# Mutating a minibinder against an antitoxin domain protein

The target was an Actinomycetota protein containing an antitoxin Xre/MbcA/ParS-like toxin-binding domain, and the binder was an 87-residue miniprotein. All structures and binding outcomes here are computational predictions, and none comes from an assay.

Target sequence: MTPAPPPPEGRLLVGPFLTEREFERRVHAPRGSVRDHAFLLRIDGLLSLEPVYPVFQLDGDVVRADMAWLVTLLKKTMSDLDACDWVYRHSDSLAGLTPIEWLNRSLSLEEAARAIPHG

Starting binder: MDKERYIRVVRRYLKDFDNYEFASANDEGVLLLIKSDDLDEAEREALRMLRVVRRKAREDGLGFIVRIRVVDKDGEGVAFILRVRAR

Backbone model:
């Protein structure tokens, strides 16, 4: 089987993203309770604007367990911004899929973890 | 590059779109705002705008950030962020 070539969009962060207040409301969490978690991506300092949280971490109003696990691994070696950038990029190690697409297709979480760039 | 140049460049790239406004700009890029009663359509439009920006910025070799915030009348919504690296 020949893997699909990666799309030319490899340097695009896309979205959607939520502000911290919007994220808290979506997951029914108390104000201030979602920051500084190893299992969540929180992008701060971009354009000197308020922090944002990628929606891809959610399944409806619940934090996704698969993405949370993968995020925990990513954040051991990289910043939240770098981790988010990687999750949006097509990967040859994942047959040209992004990690988001890979997980959305319920493909091997262990293979996604092996595709994480080491520092 | 100064913020005024980013505004001019993005306005040029998005000349065929008229549903947005500039909310702010700095030395990293621009924030655009779309207010809409139909968030699903506005989100699709934001994605179309970012595809145009990515293509034209790539052709010009420019690097910068565009953030588009899409909100309804109550101020609820989402954001989309394009980060293009200069080459």
């Amino acid at each position: 089987m020949t893997p699909a070539p990666p799309p030319p969009e490899g340097r695009l962060l896309v979205g959607p993203f939520l502000t911290e207040r919007e994220f808290e409301r979506r997951v029914h969490a108390p104000r201030g309770s979602v920051r500084d978690h190893a299992f969540l991506l929180r992008i701060d300092g971009l354009l000197s604007l308020e922090p944002v949280y990628p929606v891809f971490q959610l399944d409806g109003d619940v934090v996704r367990a698969d993405m949370a696990w993968l995020v925990t691994l990513l954040k051991k070696t990289m910043s939240d911004l770098d981790a988010c950038d990687w999750v949006y990029r097509h990967s040859d190690s994942l047959a040209g899929l992004t990690p988001i697409e890979w997980l959305n297709r319920s493909l091997s979480l262990e293979e996604a973890a092996r595709a994480i760039p080491h520092g | 590059m100064d913020k005024e140049r980013y505004i001019r460049v993005v306005r040029r790239y998005l000349k065929d779109f008229d549903n947005y406004e500039f909310a702010s700009a700095n030395d990293e890029g621009v924030l655009l705002l779309i207010k809409s009663d139909d968030l699903d359509e506005a989100e699709r439009e934001a994605l179309r705008m970012l595809r145009v920006v990515r293509r034209k910025a790539r052709e010009d070799g420019l690097g910068f950030i565009v953030r588009i915030r899409v909100v309804d009348k109550d101020g609820e919504g989402v954001a989309f962020i394009l980060r293009v690296r200069a080459r």

The binder's fourth strand lay along the target, with A79 and I81 forming backbone hydrogen bonds to target F17 and V14. Binder N26, E28, L31, I65 and R67 gathered around the target loop bearing L47 and L49. Binder R69, E76 and R85 formed salt bridges with target E22, R25 and D85, respectively.

Each design was built from, and compared with, the best one so far, called the template.

## V84L

Binder V84, on the fourth strand, only grazed target R11. The sequence containing V84L was predicted to bind more tightly and became the template. Leucine made the same marginal contact, so the contacts did not explain the gain.

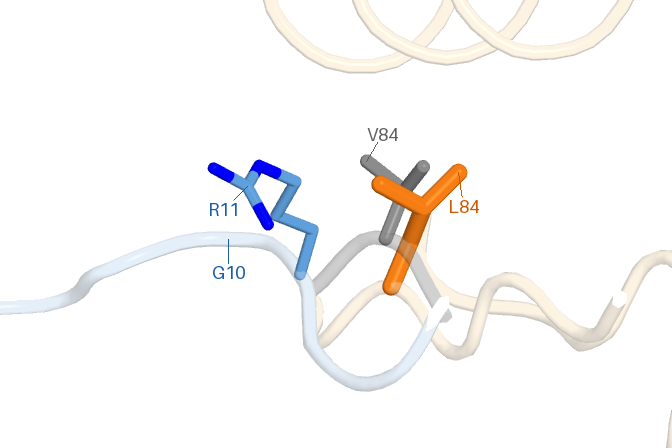
V84L near target G10 and R11, with the old side chain gray, the new one orange and target residues blue. Each close-up shows one of several predicted models, with close polar atoms joined by dashes; the description keeps to bonds found in a majority of the models.

## R58W

Binder R58, on the second helix, had no lasting contact with the target. With R58W, predicted binding improved, and the mutation was kept. Tryptophan lay against target P6, P7 and P8 and hydrogen-bonded to the backbone of P5. Aromatic rings stack well on prolines, although this contact alone need not account for the result.

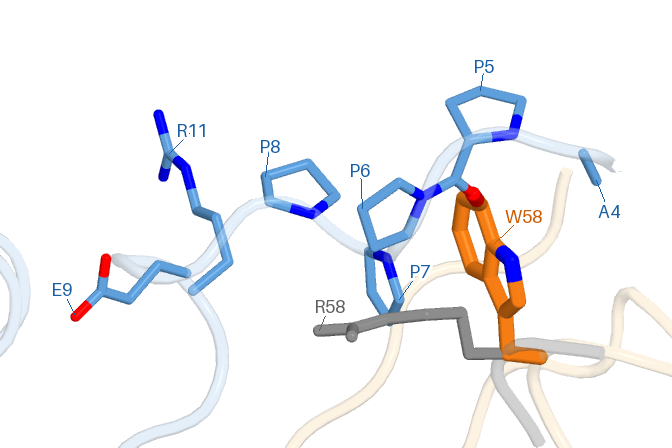
R58W beside target P5, P6, P7 and P8.

## V30P

Binder V30, on the second strand, brushed target L47. V30P appeared to impair modelled binding and was discarded. Proline made no stable contact, and binder N26, L31 and W58 lost their packing against target L47, L49 and P6, respectively. Lacking an amide hydrogen, proline probably disturbed the sheet.

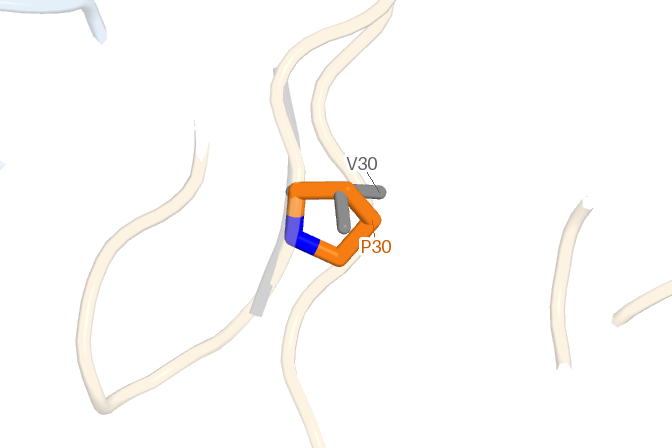
V30P, with the old binder laid onto the new pose and no target residue near enough to draw.

## R67A

Binder R67, on the third strand, touched target L47 and L49 and, in this template, formed a salt bridge with E50. The R67A variant was predicted to outperform the template and replaced it.

Alanine had no steady contact, but its surroundings rearranged. Binder S24 took over from N26 and E28 in hydrogen-bonding to the target L47 backbone, while binder L50 reached target L13 and binder R69 reached target L49. Removing bulk may have let the target loop settle better, outweighing the lost salt bridge.

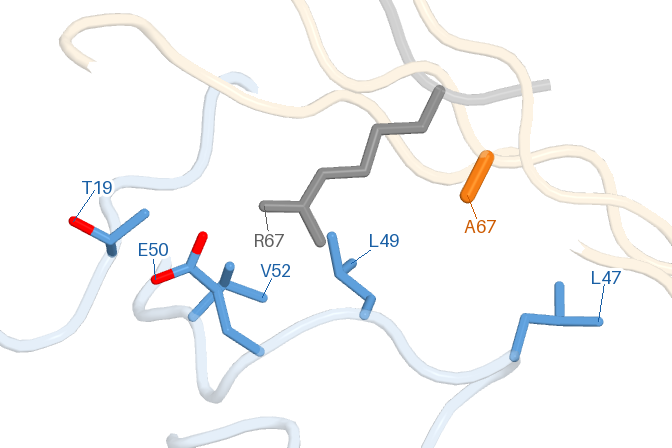
R67A facing target L47, L49 and E50.

## W58M/A79F

Binder W58 lay along the target's prolines, while A79 touched target L49 and paired with the F17 backbone. Introducing W58M/A79F left predicted binding about the same, and neither mutation was kept.

Methionine gave up the prolines and only skimmed target E9, whereas phenylalanine added contacts with target T19 and V52. A loss and a gain may have cancelled, or both changes may have mattered little.

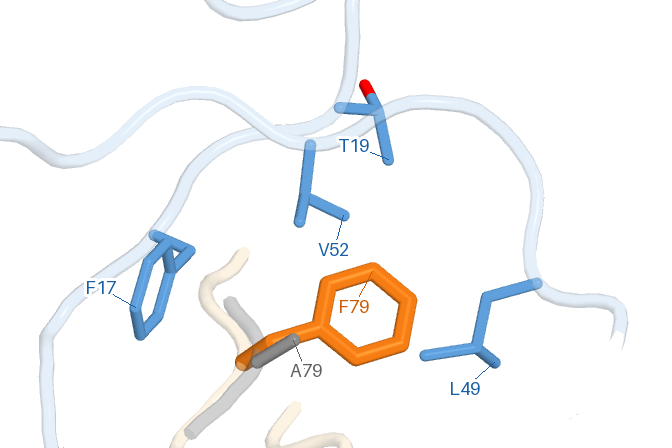
A79F among target F17, T19, L49 and V52.

## W58R

This reversion removed the binder tryptophan that covered target P6 to P8 and hydrogen-bonded to the P5 and P6 backbone. Computed binding after W58R was on par with that of the template, which retained W58.

Arginine again found no steady partner, though binder F80 gained contact with target V14. The earlier advantage of tryptophan did not show in this background, suggesting that the proline contacts were dispensable.

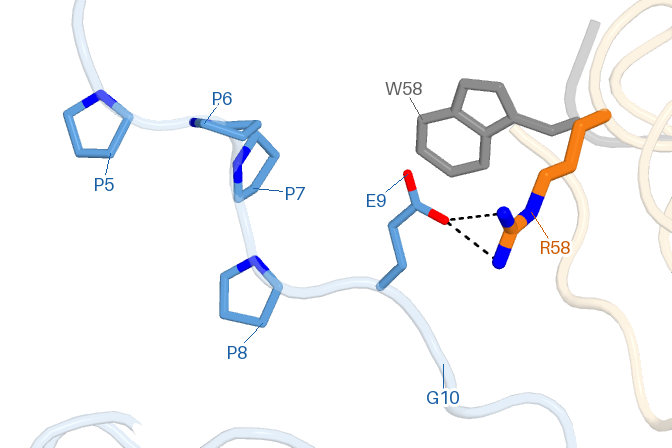
W58R beside the target stretch from P5 to G10.

## L31I/E76T

Binder L31, on the second strand, rested on target L49. Binder E76, in a loop, formed a salt bridge with target R25 but sat near the like-charged E22. The sequence containing L31I/E76T was predicted to bind more loosely and was dropped.

Isoleucine touched both target L47 and L49, while threonine scarcely reached E22 or R25. The lost salt bridge was a plausible cause, but the two mutations were not tested separately.

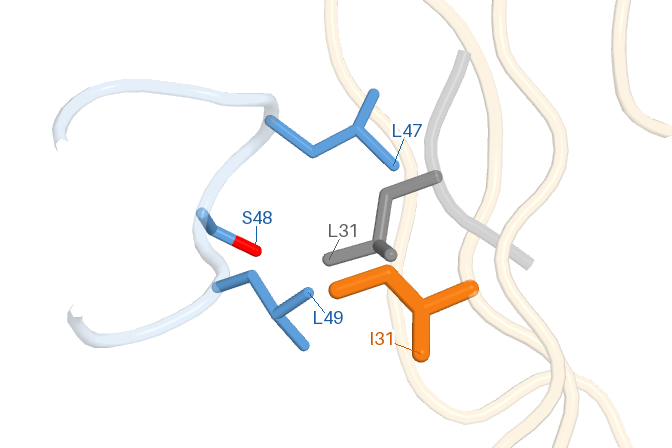
L31I against target L47, S48 and L49.

## N26D

Binder N26, on the first strand, leaned on target L47. With N26D, predicted binding was essentially unaffected, and the template stood. The similarly sized aspartate kept that contact, and its charge was apparently tolerated.

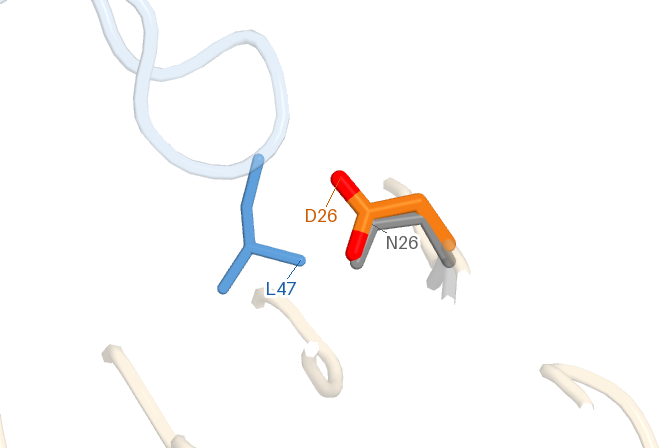
N26D next to target L47.

## L82V

Binder L82, on the fourth strand, contacted target L13. L82V appeared to have no real effect on modelled binding and was not kept. Valine touched target L12 and V14 and made a backbone hydrogen bond with L13, while binder L50 lost its contact with that residue. This looked like an even exchange.

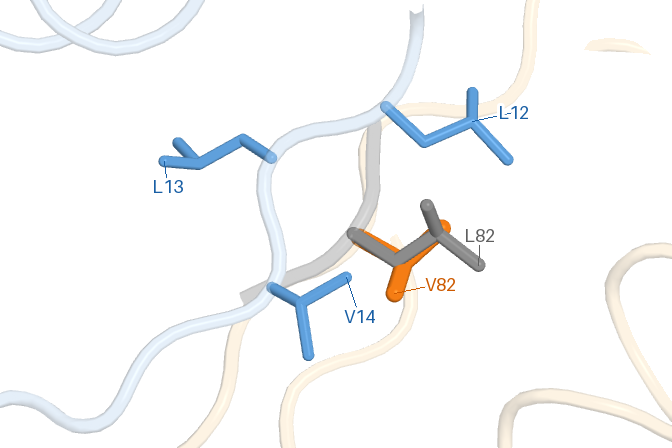
L82V alongside target L12, L13 and V14.

## A79Y/L82Q

Binder A79 touched target L49 and paired with the F17 backbone, and binder L82 lay against target L13. The A79Y/L82Q variant performed better in the prediction and became the template.

Tyrosine kept the backbone pairing, spread across target T19, L49, E50 and V52, and hydrogen-bonded to E50. Glutamine bonded to the target R11 backbone. Binder N26 and E28 also gained hydrogen bonds to target S48 and L47, as binder S24 lost its bond. Fuller packing and new polar contacts probably helped, but this design could not divide the credit between the mutations.

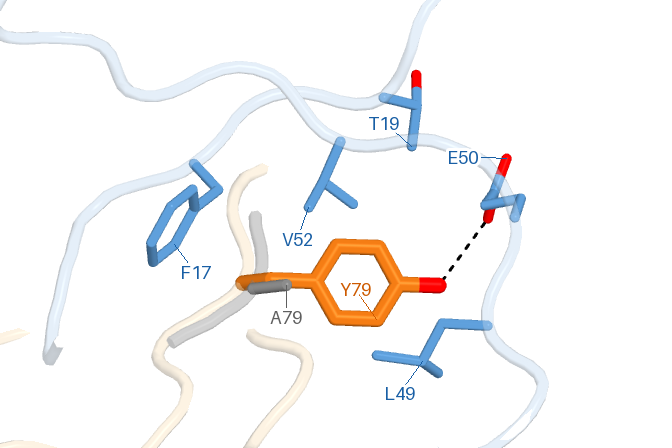
A79Y among target T19, L49, E50 and V52.

## Y79T

Binder Y79 covered target T19, L49, E50 and V52. Introducing Y79T lowered predicted binding, so tyrosine stayed. Threonine held only target L49 and the backbone bond to F17, and binder N26 and E28 lost their hydrogen bonds. With Q82 unchanged, this suggested that the tyrosine's reach, its hydroxyl or both mattered.

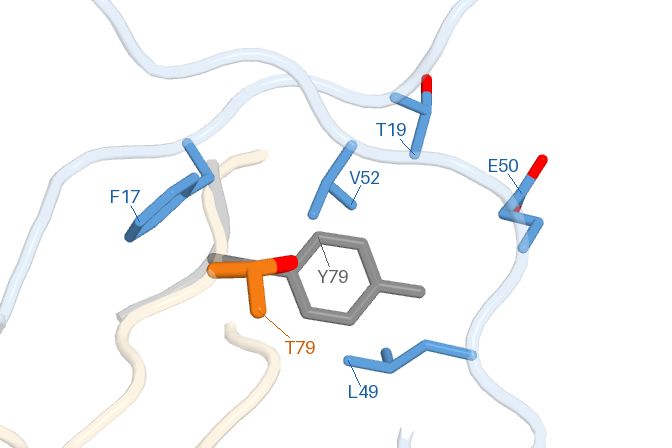
Y79T facing target T19, L49, E50 and V52.

## G77N

Binder G77, in the loop before the fourth strand, hydrogen-bonded through its backbone to target E22. Predicted binding after G77N was far worse than that of the template, and glycine was retained.

Asparagine kept that bond, but binder R69 lost its salt bridge to target E22, and binder I81 and R83 lost contact with target L49 and L13, respectively. The turn may need a backbone shape that glycine adopts more easily.

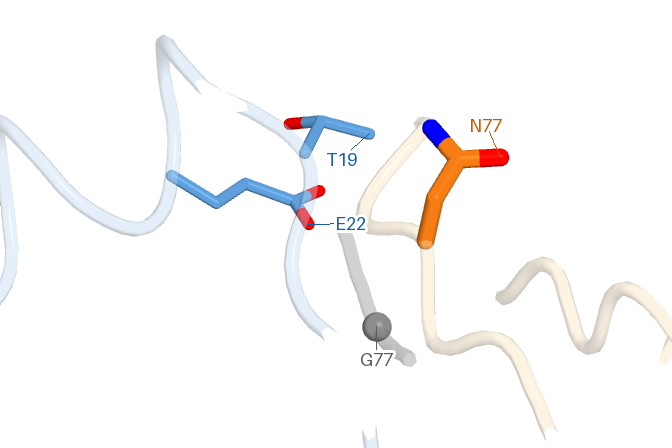
G77N near target T19 and E22.

## V78A

Binder V78, on the fourth strand, sat against target P16. The sequence containing V78A was predicted to bind about as tightly, and the template was unchanged. Alanine only grazed target P16 and F17, so the valine contact apparently contributed little.

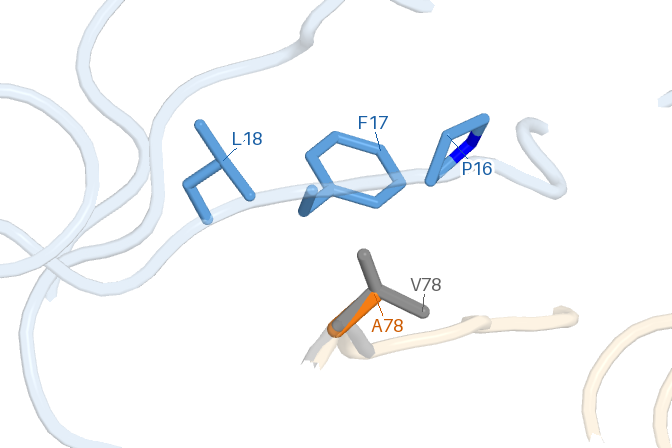
V78A beside target P16, F17 and L18.

## R69Y

Binder R69, on the third strand, formed a salt bridge with target E22. With R69Y, predicted binding suffered, and arginine stayed. Tyrosine hardly reached target E22, and losing the charge pair was the likely cost.

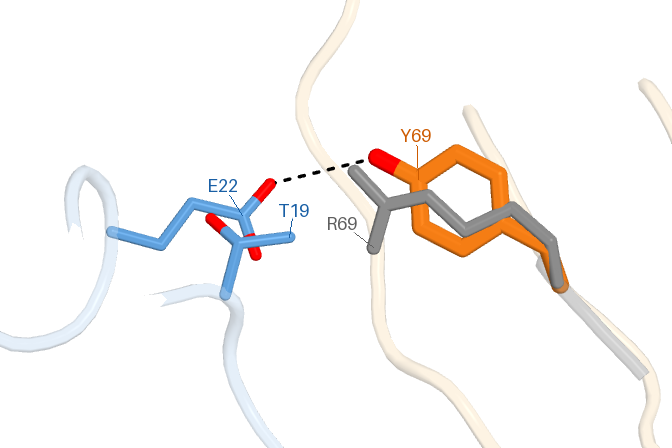
R69Y near target T19 and E22.

## A67L/Y79R

Binder A67 lightly touched target L47 and L49, while Y79 covered the patch around target E50 and V52. A67L/Y79R appeared to impair computed binding severely and was discarded.

The binder could not be placed reliably, so no new contacts could be read. Crowding at position 67 and loss of the aromatic ring at 79 were both possible causes.

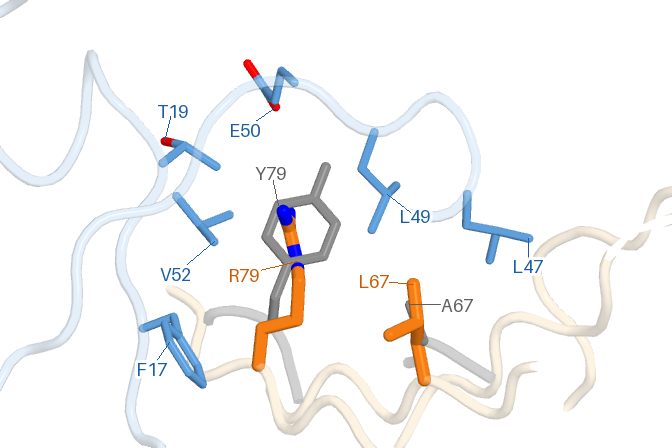
A67L/Y79R with target T19, L47, L49, E50 and V52.

## G29S

Binder G29, on the second strand, made only glancing contact with target L47. The G29S variant was predicted to perform worse than the template and was set aside. Serine pressed against target L47, but binder N26 and E28 lost their hydrogen bonds to that loop. Even a small side chain may have nudged it out of position.

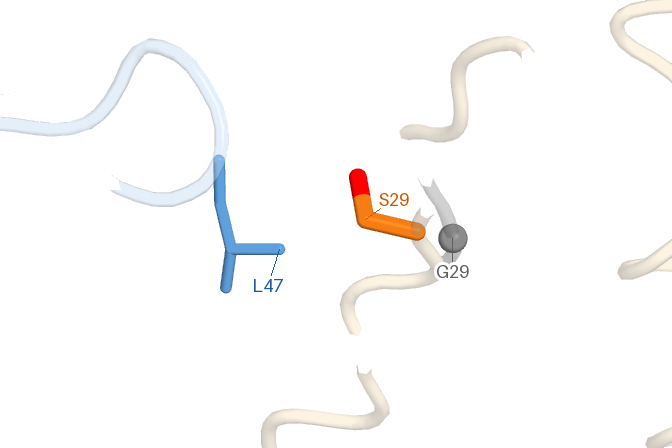
G29S next to target L47.

## A67T

Binder A67 sat just within reach of target L47 and L49. Introducing A67T sharply lowered predicted binding, and alanine remained.

Threonine contacted target L49, but binder N26, I65 and R83 lost interactions with target S48, L47 and L12, respectively. As with arginine, and possibly leucine, a side chain larger than alanine seemed to take up room that the target loop needed.

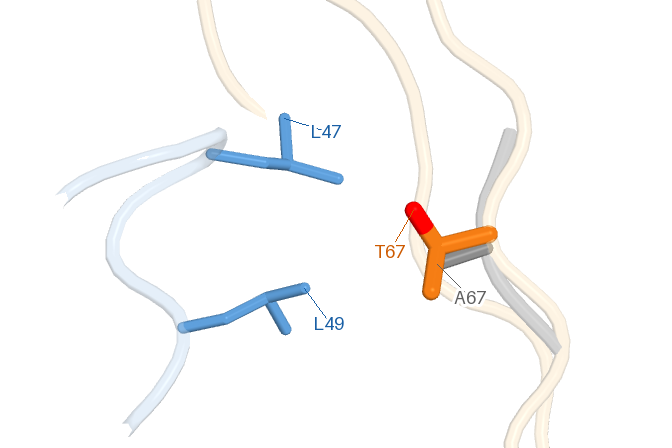
A67T facing target L47 and L49.

## The final design: R58W/R67A/A79Y/L82Q/V84L

The best design was the template established by A79Y/L82Q, which also carried V84L, R58W and R67A. It was predicted to bind far better than the starting design, and its interface was modelled with confidence.

Final binder: MDKERYIRVVRRYLKDFDNYEFASANDEGVLLLIKSDDLDEAEREALRMLRVVRRKAWEDGLGFIVAIRVVDKDGEGVYFIQRLRAR

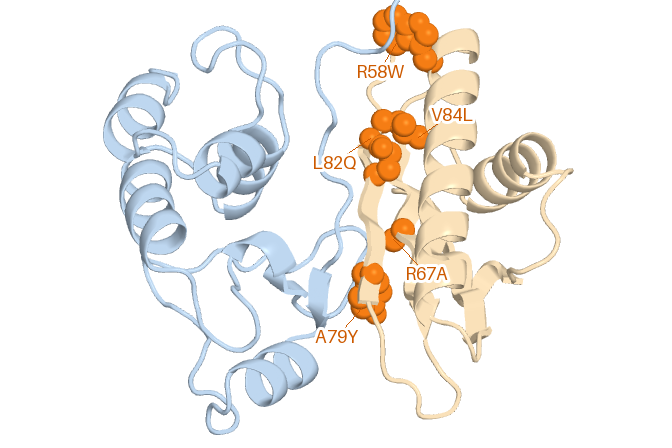
The final complex, with the target pale blue, the binder pale orange and side chains that differ from the start as orange spheres.

## What this target wants from a binder

The predictions favored a binder strand that paired its backbone with target L12, V14 and F17 through positions 83, 81 and 79. Binder F80 and I81 supplied hydrophobic packing, though neither was varied. Position 79 did best with tyrosine, introduced alongside Q82, spanning target T19, L49, E50 and V52.

Around target L47 and L49, the predictions favored leaving room, with alanine at binder position 67 and glycine at 29. Near target E22, they favored a positive arginine at binder position 69 and glycine at 77. The acidic binder E76 opposite target R25 may also have helped.

Binder L84 improved the prediction for no evident reason, and the benefit of W58 depended on the background. N26D, V78A and L82V were tolerated where tried. The changes to avoid were extra bulk at binder positions 29, 67 and 77, proline at 30, loss of the charge at 69, and trading Y79 for a small side chain such as threonine.